Interface mutations in a minibinder against an Alcanivoracaceae protein

Target, a transcription activator effector binding protein from Alcanivoracaceae: MTEPRVVKQPGRIIAGIQIRTSNELEMRPDDARIPRLWQSFESEKLNEVIPDKAAGSPVYGVYTEYSNGVDGEYSVLAGVEVTDEAKVPEDYVTAVLNAGDYLVFEGQGQLDKIVPETWARVWAYFESADAPERTFETDYEIYESTDKVTLYVGIR

Starting minibinder, 79 residues: RRRYYWRLARFAFRLLRAALRLGYDDLEEAMRFFEEQLRADQARLFSPDISADDLREAIEFAKSLFELLWREVEERRRR

Here is the predicted structure of the unmutated complex.
């Protein structure tokens, strides 16, 4: 495996729709919430209709509000970057991506397979004793093409 | 879409952590453990309506992912 690189990222405001879930809940077919979140994002055409979308914004998946690291609950927001939170209608949720250092993981291939595969690589990487400490504040994925995902995992 | 990929990724990671905790030293033993658990949990991981072709593909995905994760941990331990 190629060693993931560290990059510094600015703060960003992401607007979209959000759910609350956990990895345990997501392992149960009838209880999984993330697939429905993305179905709603796509069927409502949110990539196109969210006002104040920043020029050139990819689609974002944002992970926040961790209750207990990888083992607890967390919030997932499917959305796009916006430039002015005040211009976003009330029925959307916004999240602030923290400025700071991130480890970058990339996956290429069929998105249905490589997104979960790439997150599994993240989880396994941080089981190593020499991995940096995750912040568990904001982590995110971006979709720049139909066959590539890039994950940004917050580190101290 | 094929929602089982996320369940399988989470399952593979859970079993990776379990295998490391149990102290398995090589891929063959770790994979045997993984395959045993995958078989035992198949009803929870997949719809009873899954096609034979989809089931074979899903099992292959899960095994390949577990091997990838195991080798990545081993590679880092050796550095």
């Amino acid at each position: 495996m190629t060693e993931p690189r560290v990059v510094k990222q600015p703060g960003r405001i992401i607007a979209g729709i959000q759910i609350r879930t956990s990895n345990e809940l997501e392992m149960r077919p009838d209880d999984a919430r993330i697939p429905r979140l993305w179905q709603s994002f796509e069927s409502e055409k949110l990539n196109e209709v969210i006002p104040d979308k920043a020029a050139g914004s990819p689609v974002y998946g944002v992970y926040t509000e961790y209750s207990n690291g990888v083992d607890g609950e967390y919030s997932v927001l499917a959305g796009v970057e916006v430039t002015d939170e005040a211009k976003v209608p009330e029925d959307y949720v916004t999240a602030v991506l923290n400025a700071g250092d991130y480890l970058v993981f990339e996956g290429q291939g069929q998105l249905d397979k490589i997104v979960p595969e790439t997150w599994a690589r993240v989880w396994a990487y941080f089981e190593s004793a020499d991995a940096p400490e995750r912040t568990f504040e904001t982590d995110y994925e971006i979709y720049e093409s139909t066959d590539k995902v890039t994950l940004y995992v917050g580190i101290r | 879409r094929r929602r089982y990929y996320w369940r399988l990724a989470r399952f593979a990671f859970r079993l990776l952590r379990a295998a490391l905790r149990l102290g398995y030293d090589d891929l063959e033993e770790a994979m045997r453990f993984f395959e045993e658990q995958l078989r035992a949990d198949q009803a929870r991981l997949f719809s009873p309506d899954i096609s034979a072709d989809d089931l074979r593909e899903a099992i292959e995905f899960a095994k390949s992912l577990f091997e990838l994760l195991w080798r990545e941990v081993e590679e880092r331990r050796r550095r």

The site is mostly helical. Binder helix 1 lies across target M27, P116, W123 and E127, while helix 3 follows target K113, E117, A120 and R121. All structures and binding changes described here are computed, not measured. Each design mutates the parent, meaning the best binder so far.

Design 1 makes F61→W and V73→S, and predicted target engagement improves greatly over the start. Binder W61 rests on target K113 as phenylalanine did, while S73 gives up a marginal contact with target A124. The larger ring may cover the lysine's hydrocarbon stem better, although the two effects cannot be separated. Both mutations carry forward.

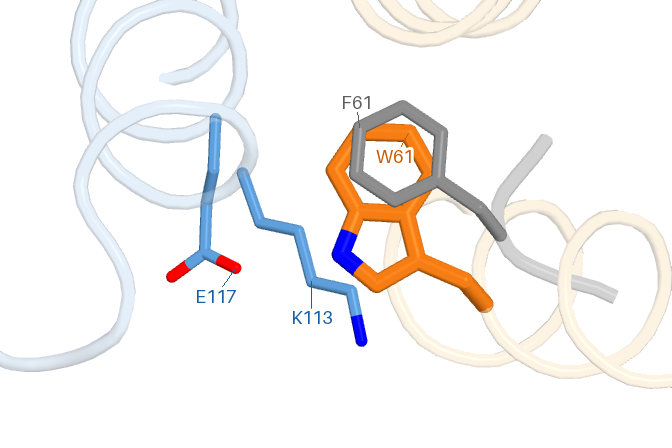
F61→W beside target K113 and E117, with the old side chain gray, the new one orange and target residues blue. Dashes in these pictures mark polar contacts in a single prediction; the text goes by what most predictions agree on, which may be fewer bonds.

With R2→K and L69→A in place, design 2 is predicted to engage the target far worse than the parent. Binder R2 only grazed target D112, and lysine makes no lasting contact. Binder L69 sat against target A120 and R121, whereas alanine merely brushes A124, so lost hydrophobic packing is the likelier cause.

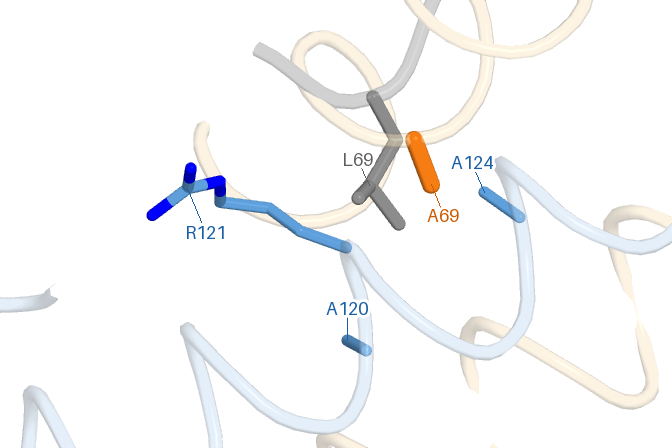
L69→A beside target A120, R121 and A124.

For design 3, R17→K and R76→H, the prediction is weaker binding than the parent's. Binder position 17 still meets target E127, and position 76 still meets target Y125. These contacts do not explain the loss.

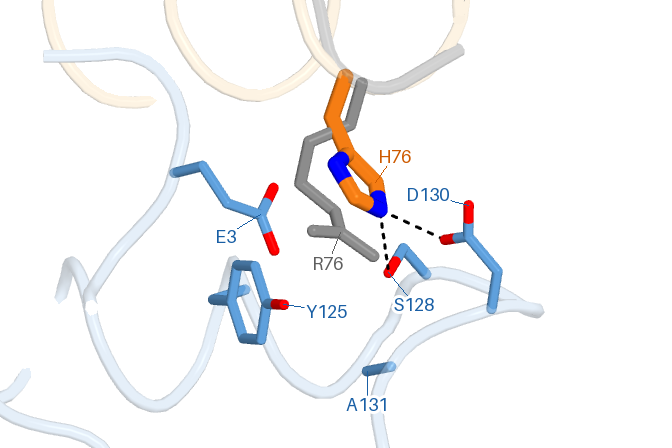
R76→H near target E3, Y125 and S128.

Design 4, bearing L68→I and E72→D, underperforms the parent in the model. Isoleucine scarcely reaches target E117 and R121, which leucine lay against. Aspartate touches target M1 but lacks glutamate's salt bridge to R121. Both mutations preserve chemical class, suggesting that shape or reach matters here.

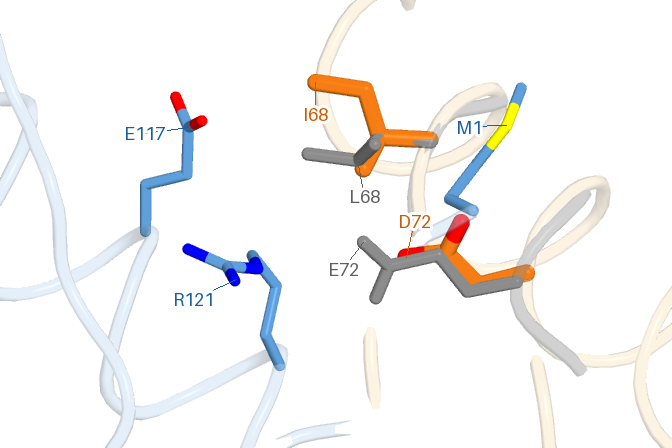
L68→I and E72→D near target M1, E117 and R121.

Compared with the parent, design 5, carrying R10→N and L69→W, shows a large loss of predicted affinity. Binder R10 had rested on target M27 and W123, and binder L69 on target A120 and R121. The new complex cannot be placed reliably, so no contacts are available to explain the result.

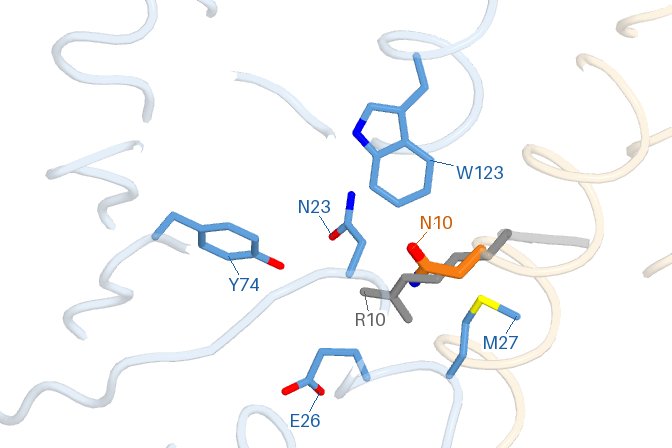
R10→N with target N23, M27 and W123.

In design 6, R7→L and W61→Q sharply reduce predicted engagement relative to the parent. Leucine keeps target M27 but loses P29, and glutamine leaves target K113 without finding another partner. Binder L65 also loses target A120. Thinner packing on both helices plausibly outweighs a new contact between binder Y5 and target P116.

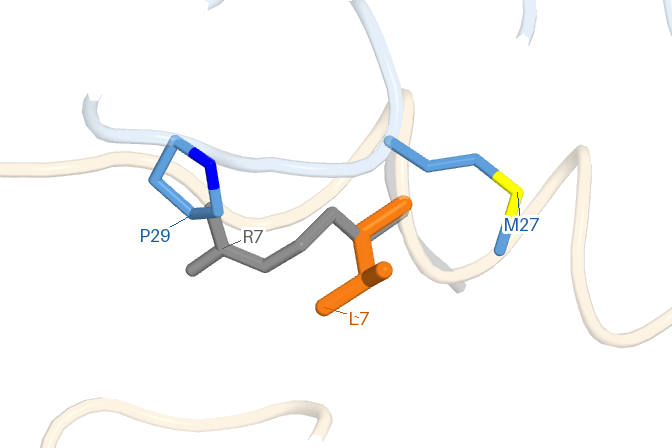
R7→L beside target M27 and P29.

With W61→Y and R76→H, design 7 is expected to engage the target less well than the parent. Tyrosine keeps target K113 and hydrogen-bonds to E117, while histidine keeps target Y125 and adds S128. Other contacts shift both ways, and the salt bridge from binder E57 to target K113 disappears. The new hydrogen bond apparently does not cover the cost.

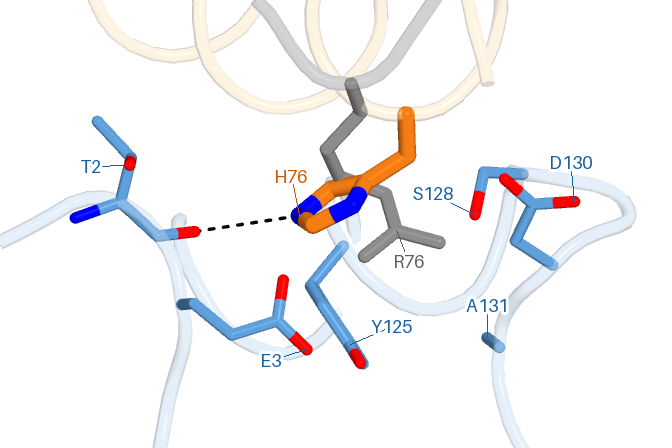
R76→H near target Y125, S128 and D130.

For design 8, L68→Y and E75→Y, computed binding is weaker than the parent's. Binder Y68 retains target R121 but not E117, and binder Y75 loses a faint contact with the target's N-terminus. The salt bridge from binder E72 to target R121 also breaks, perhaps disturbed by the bulky ring at 68.

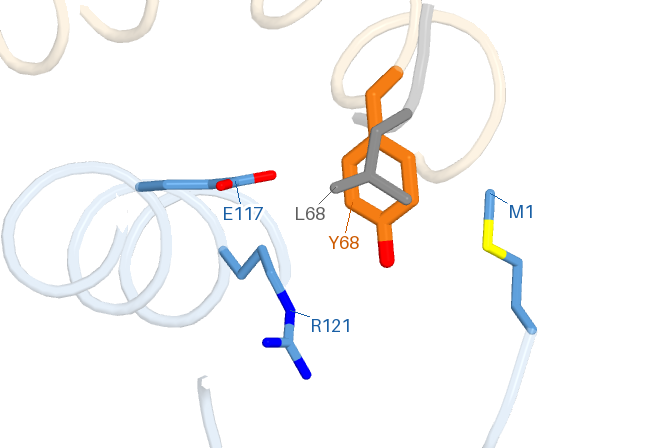
L68→Y near target M1, E117 and R121.

Design 9, bearing R2→K and R76→E, falls far below the parent in predicted binding. Lysine again drops the marginal contact with target D112, and glutamate stays against target Y125. The contacts explain little, though a negative charge may be unwelcome near target E3 and D130.

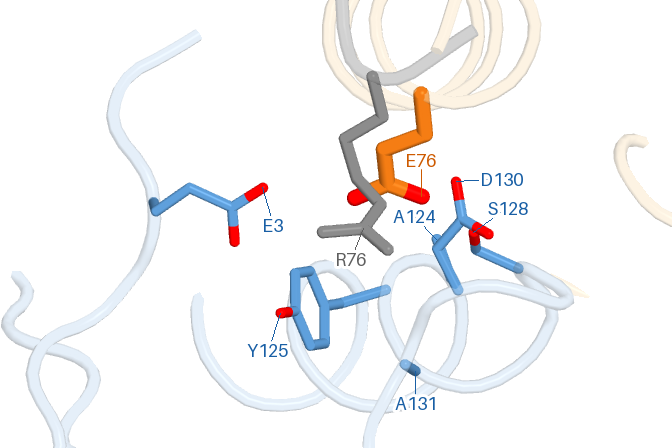
R76→E near target E3, Y125 and D130.

Relative to the parent, design 10, carrying W61→H and E72→D, shows a large drop in modelled affinity. Histidine still meets target K113, but with a smaller, more polar ring. Aspartate forfeits the salt bridge to target R121 and holds no other contact. Either change could contribute.

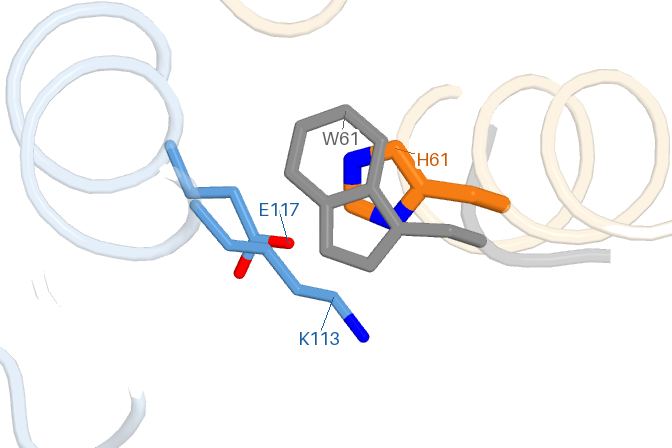
W61→H beside target K113 and E117.

In design 11, Y5→R and L68→R lower predicted engagement relative to the parent. Where tyrosine lay against target D112 and K113, arginine pairs with the aspartate but sits close to the lysine's positive charge. Binder R68 likewise pairs with target E117 while approaching target R121. Repulsion may offset the new salt bridges, since each patch carries both charges.

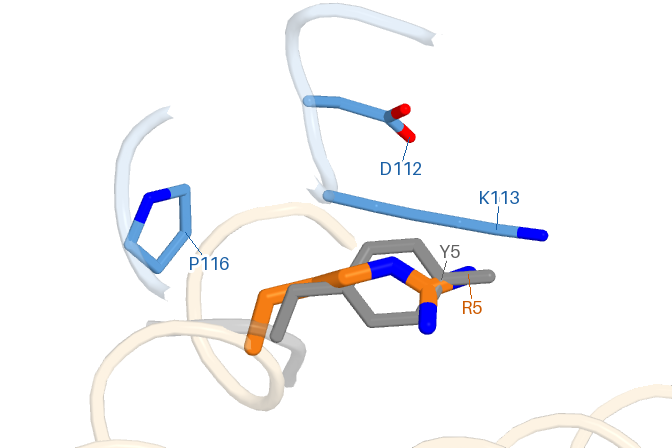
Y5→R beside target D112, K113 and P116.

With W6→F and L16→V in place, design 12 engages the target worse than the parent in the model. Phenylalanine keeps target V115, P116 and W119 but misses W123, and valine no longer reaches target A124. Both smaller side chains probably leave hydrophobic surface uncovered.

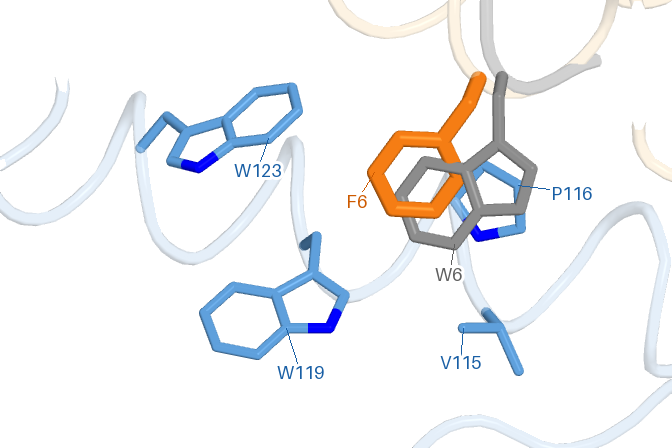
W6→F beside target V115, P116, W119 and W123.

For design 13, F13→Y and R44→K, predicted binding is about unchanged, and the parent stays. Tyrosine preserves the contacts with target W123, A124 and E127 and adds a hydrogen bond to E127, with no evident benefit. Binder position 44, on helix 2, has no stable target contact in either form.

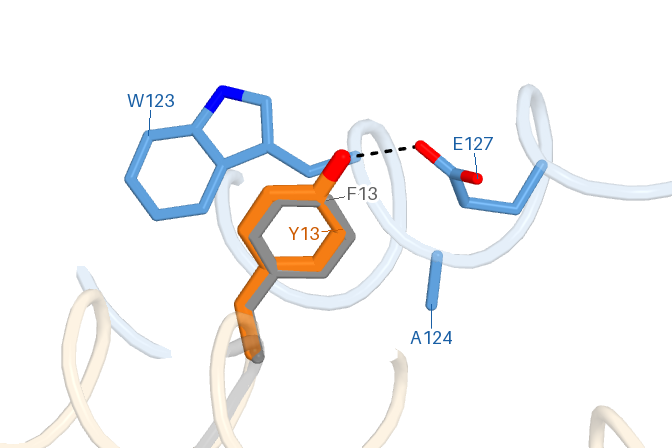
F13→Y beside target W123, A124 and E127.

Design 14, bearing R1→N and W6→I, is predicted to underperform the parent. Asparagine trades a salt bridge to target D112 for a backbone hydrogen bond. Isoleucine keeps only target P116, losing V115, W119 and W123, which again suggests that position 6 needs a broad ring.

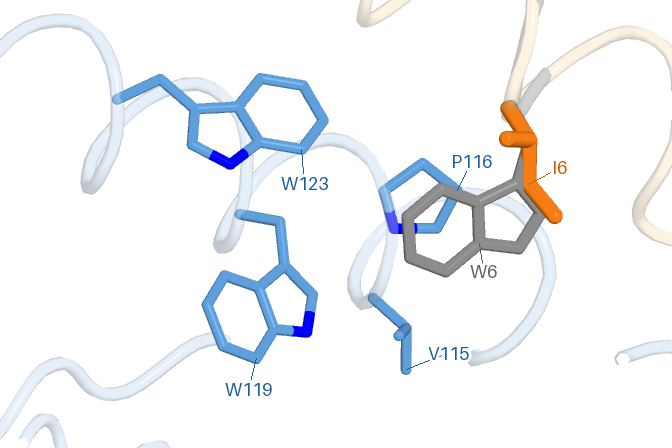
W6→I beside target V115, P116, W119 and W123.

Compared with the parent, design 15, carrying R10→W and S47→R, shows a large gain in predicted affinity. Tryptophan keeps target M27 and W123, extends to N23 and V70, and hydrogen-bonds to E24. Binder loop position 47, previously unengaged, now lies against target P29 and forms a salt bridge with D30. Binder W6 also leaves target V115 for E26, I34 and a hydrogen bond to N23. Fuller packing and the new charge pair may both help, but neither mutation is tested alone. Both carry forward into the new parent.

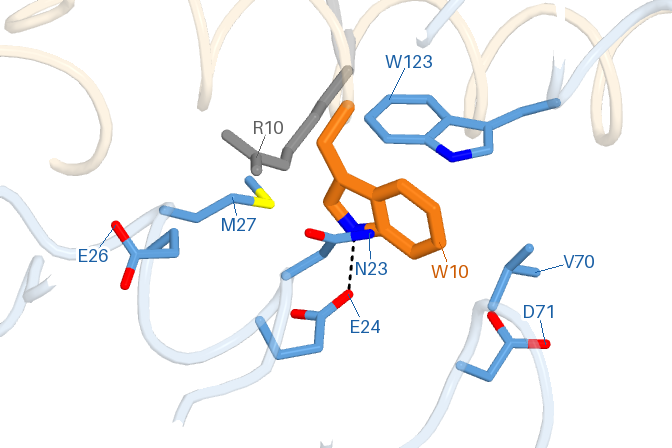
R10→W among target N23, E24, M27, V70 and W123.

In design 16, Y5→E and W10→S greatly reduce predicted engagement relative to this parent. Glutamate keeps target D112 and K113, adding P116 and a salt bridge to K113. Serine retains only target M27 from tryptophan's contacts, and binder W61 loses target E117. The emptied space at position 10 probably dominates.

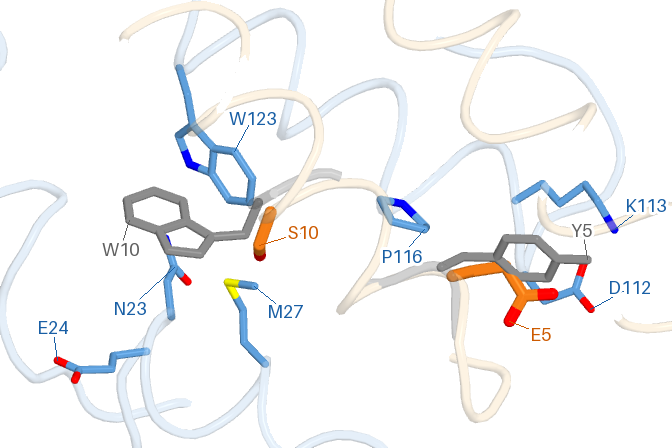
W10→S and Y5→E with target M27, D112, K113 and W123.

With R17→K and L68→M, design 17 is predicted to engage the target about as well as the parent, which is retained. Lysine stays against target E127 but loses the salt bridge to D71. Methionine preserves leucine's contacts with target E117 and R121, plausibly because it is flexible, nonpolar and similar in size.

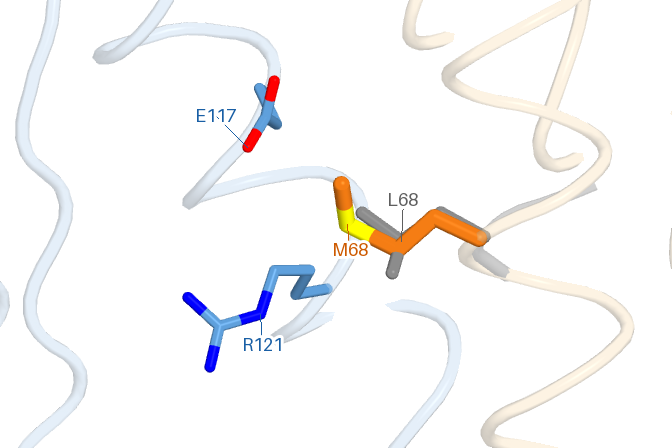
L68→M beside target E117 and R121.

The best binder overall is design 15, which combines R10→W, S47→R, F61→W and V73→S. It has a confidently modelled interface and is predicted to bind far better than the start.

Its sequence: RRRYYWRLAWFAFRLLRAALRLGYDDLEEAMRFFEEQLRADQARLFRPDISADDLREAIEWAKSLFELLWRESEERRRR

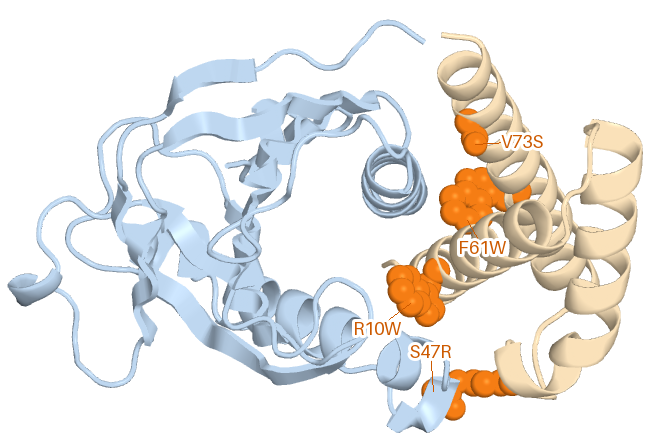
The final complex, with the target pale blue, the binder pale orange and side chains that differ from the start as orange spheres.

Against this target, the predictions favor large aromatic side chains at the center of the interface, although paired mutations make each assignment an inference. Binder W6 spans target P116, W119 and W123, binder W10 meets target M27, V70 and W123, and binder W61 covers target K113 and E117. Position 13 accepts phenylalanine or tyrosine. Around these, the model favors leucine at 16 and 69, against target A124 and A120 respectively, and leucine or methionine at 68.

At the edges, the predictions favor binder R47 opposite target D30, binder E72 within reach of target R121, and arginine over histidine or glutamate at 76. They argue against shrinking the tryptophans or leucines, shortening binder E72, putting isoleucine or tyrosine at 68, or placing arginine against the target's mixed-charge pairs, D112 with K113 and E117 with R121.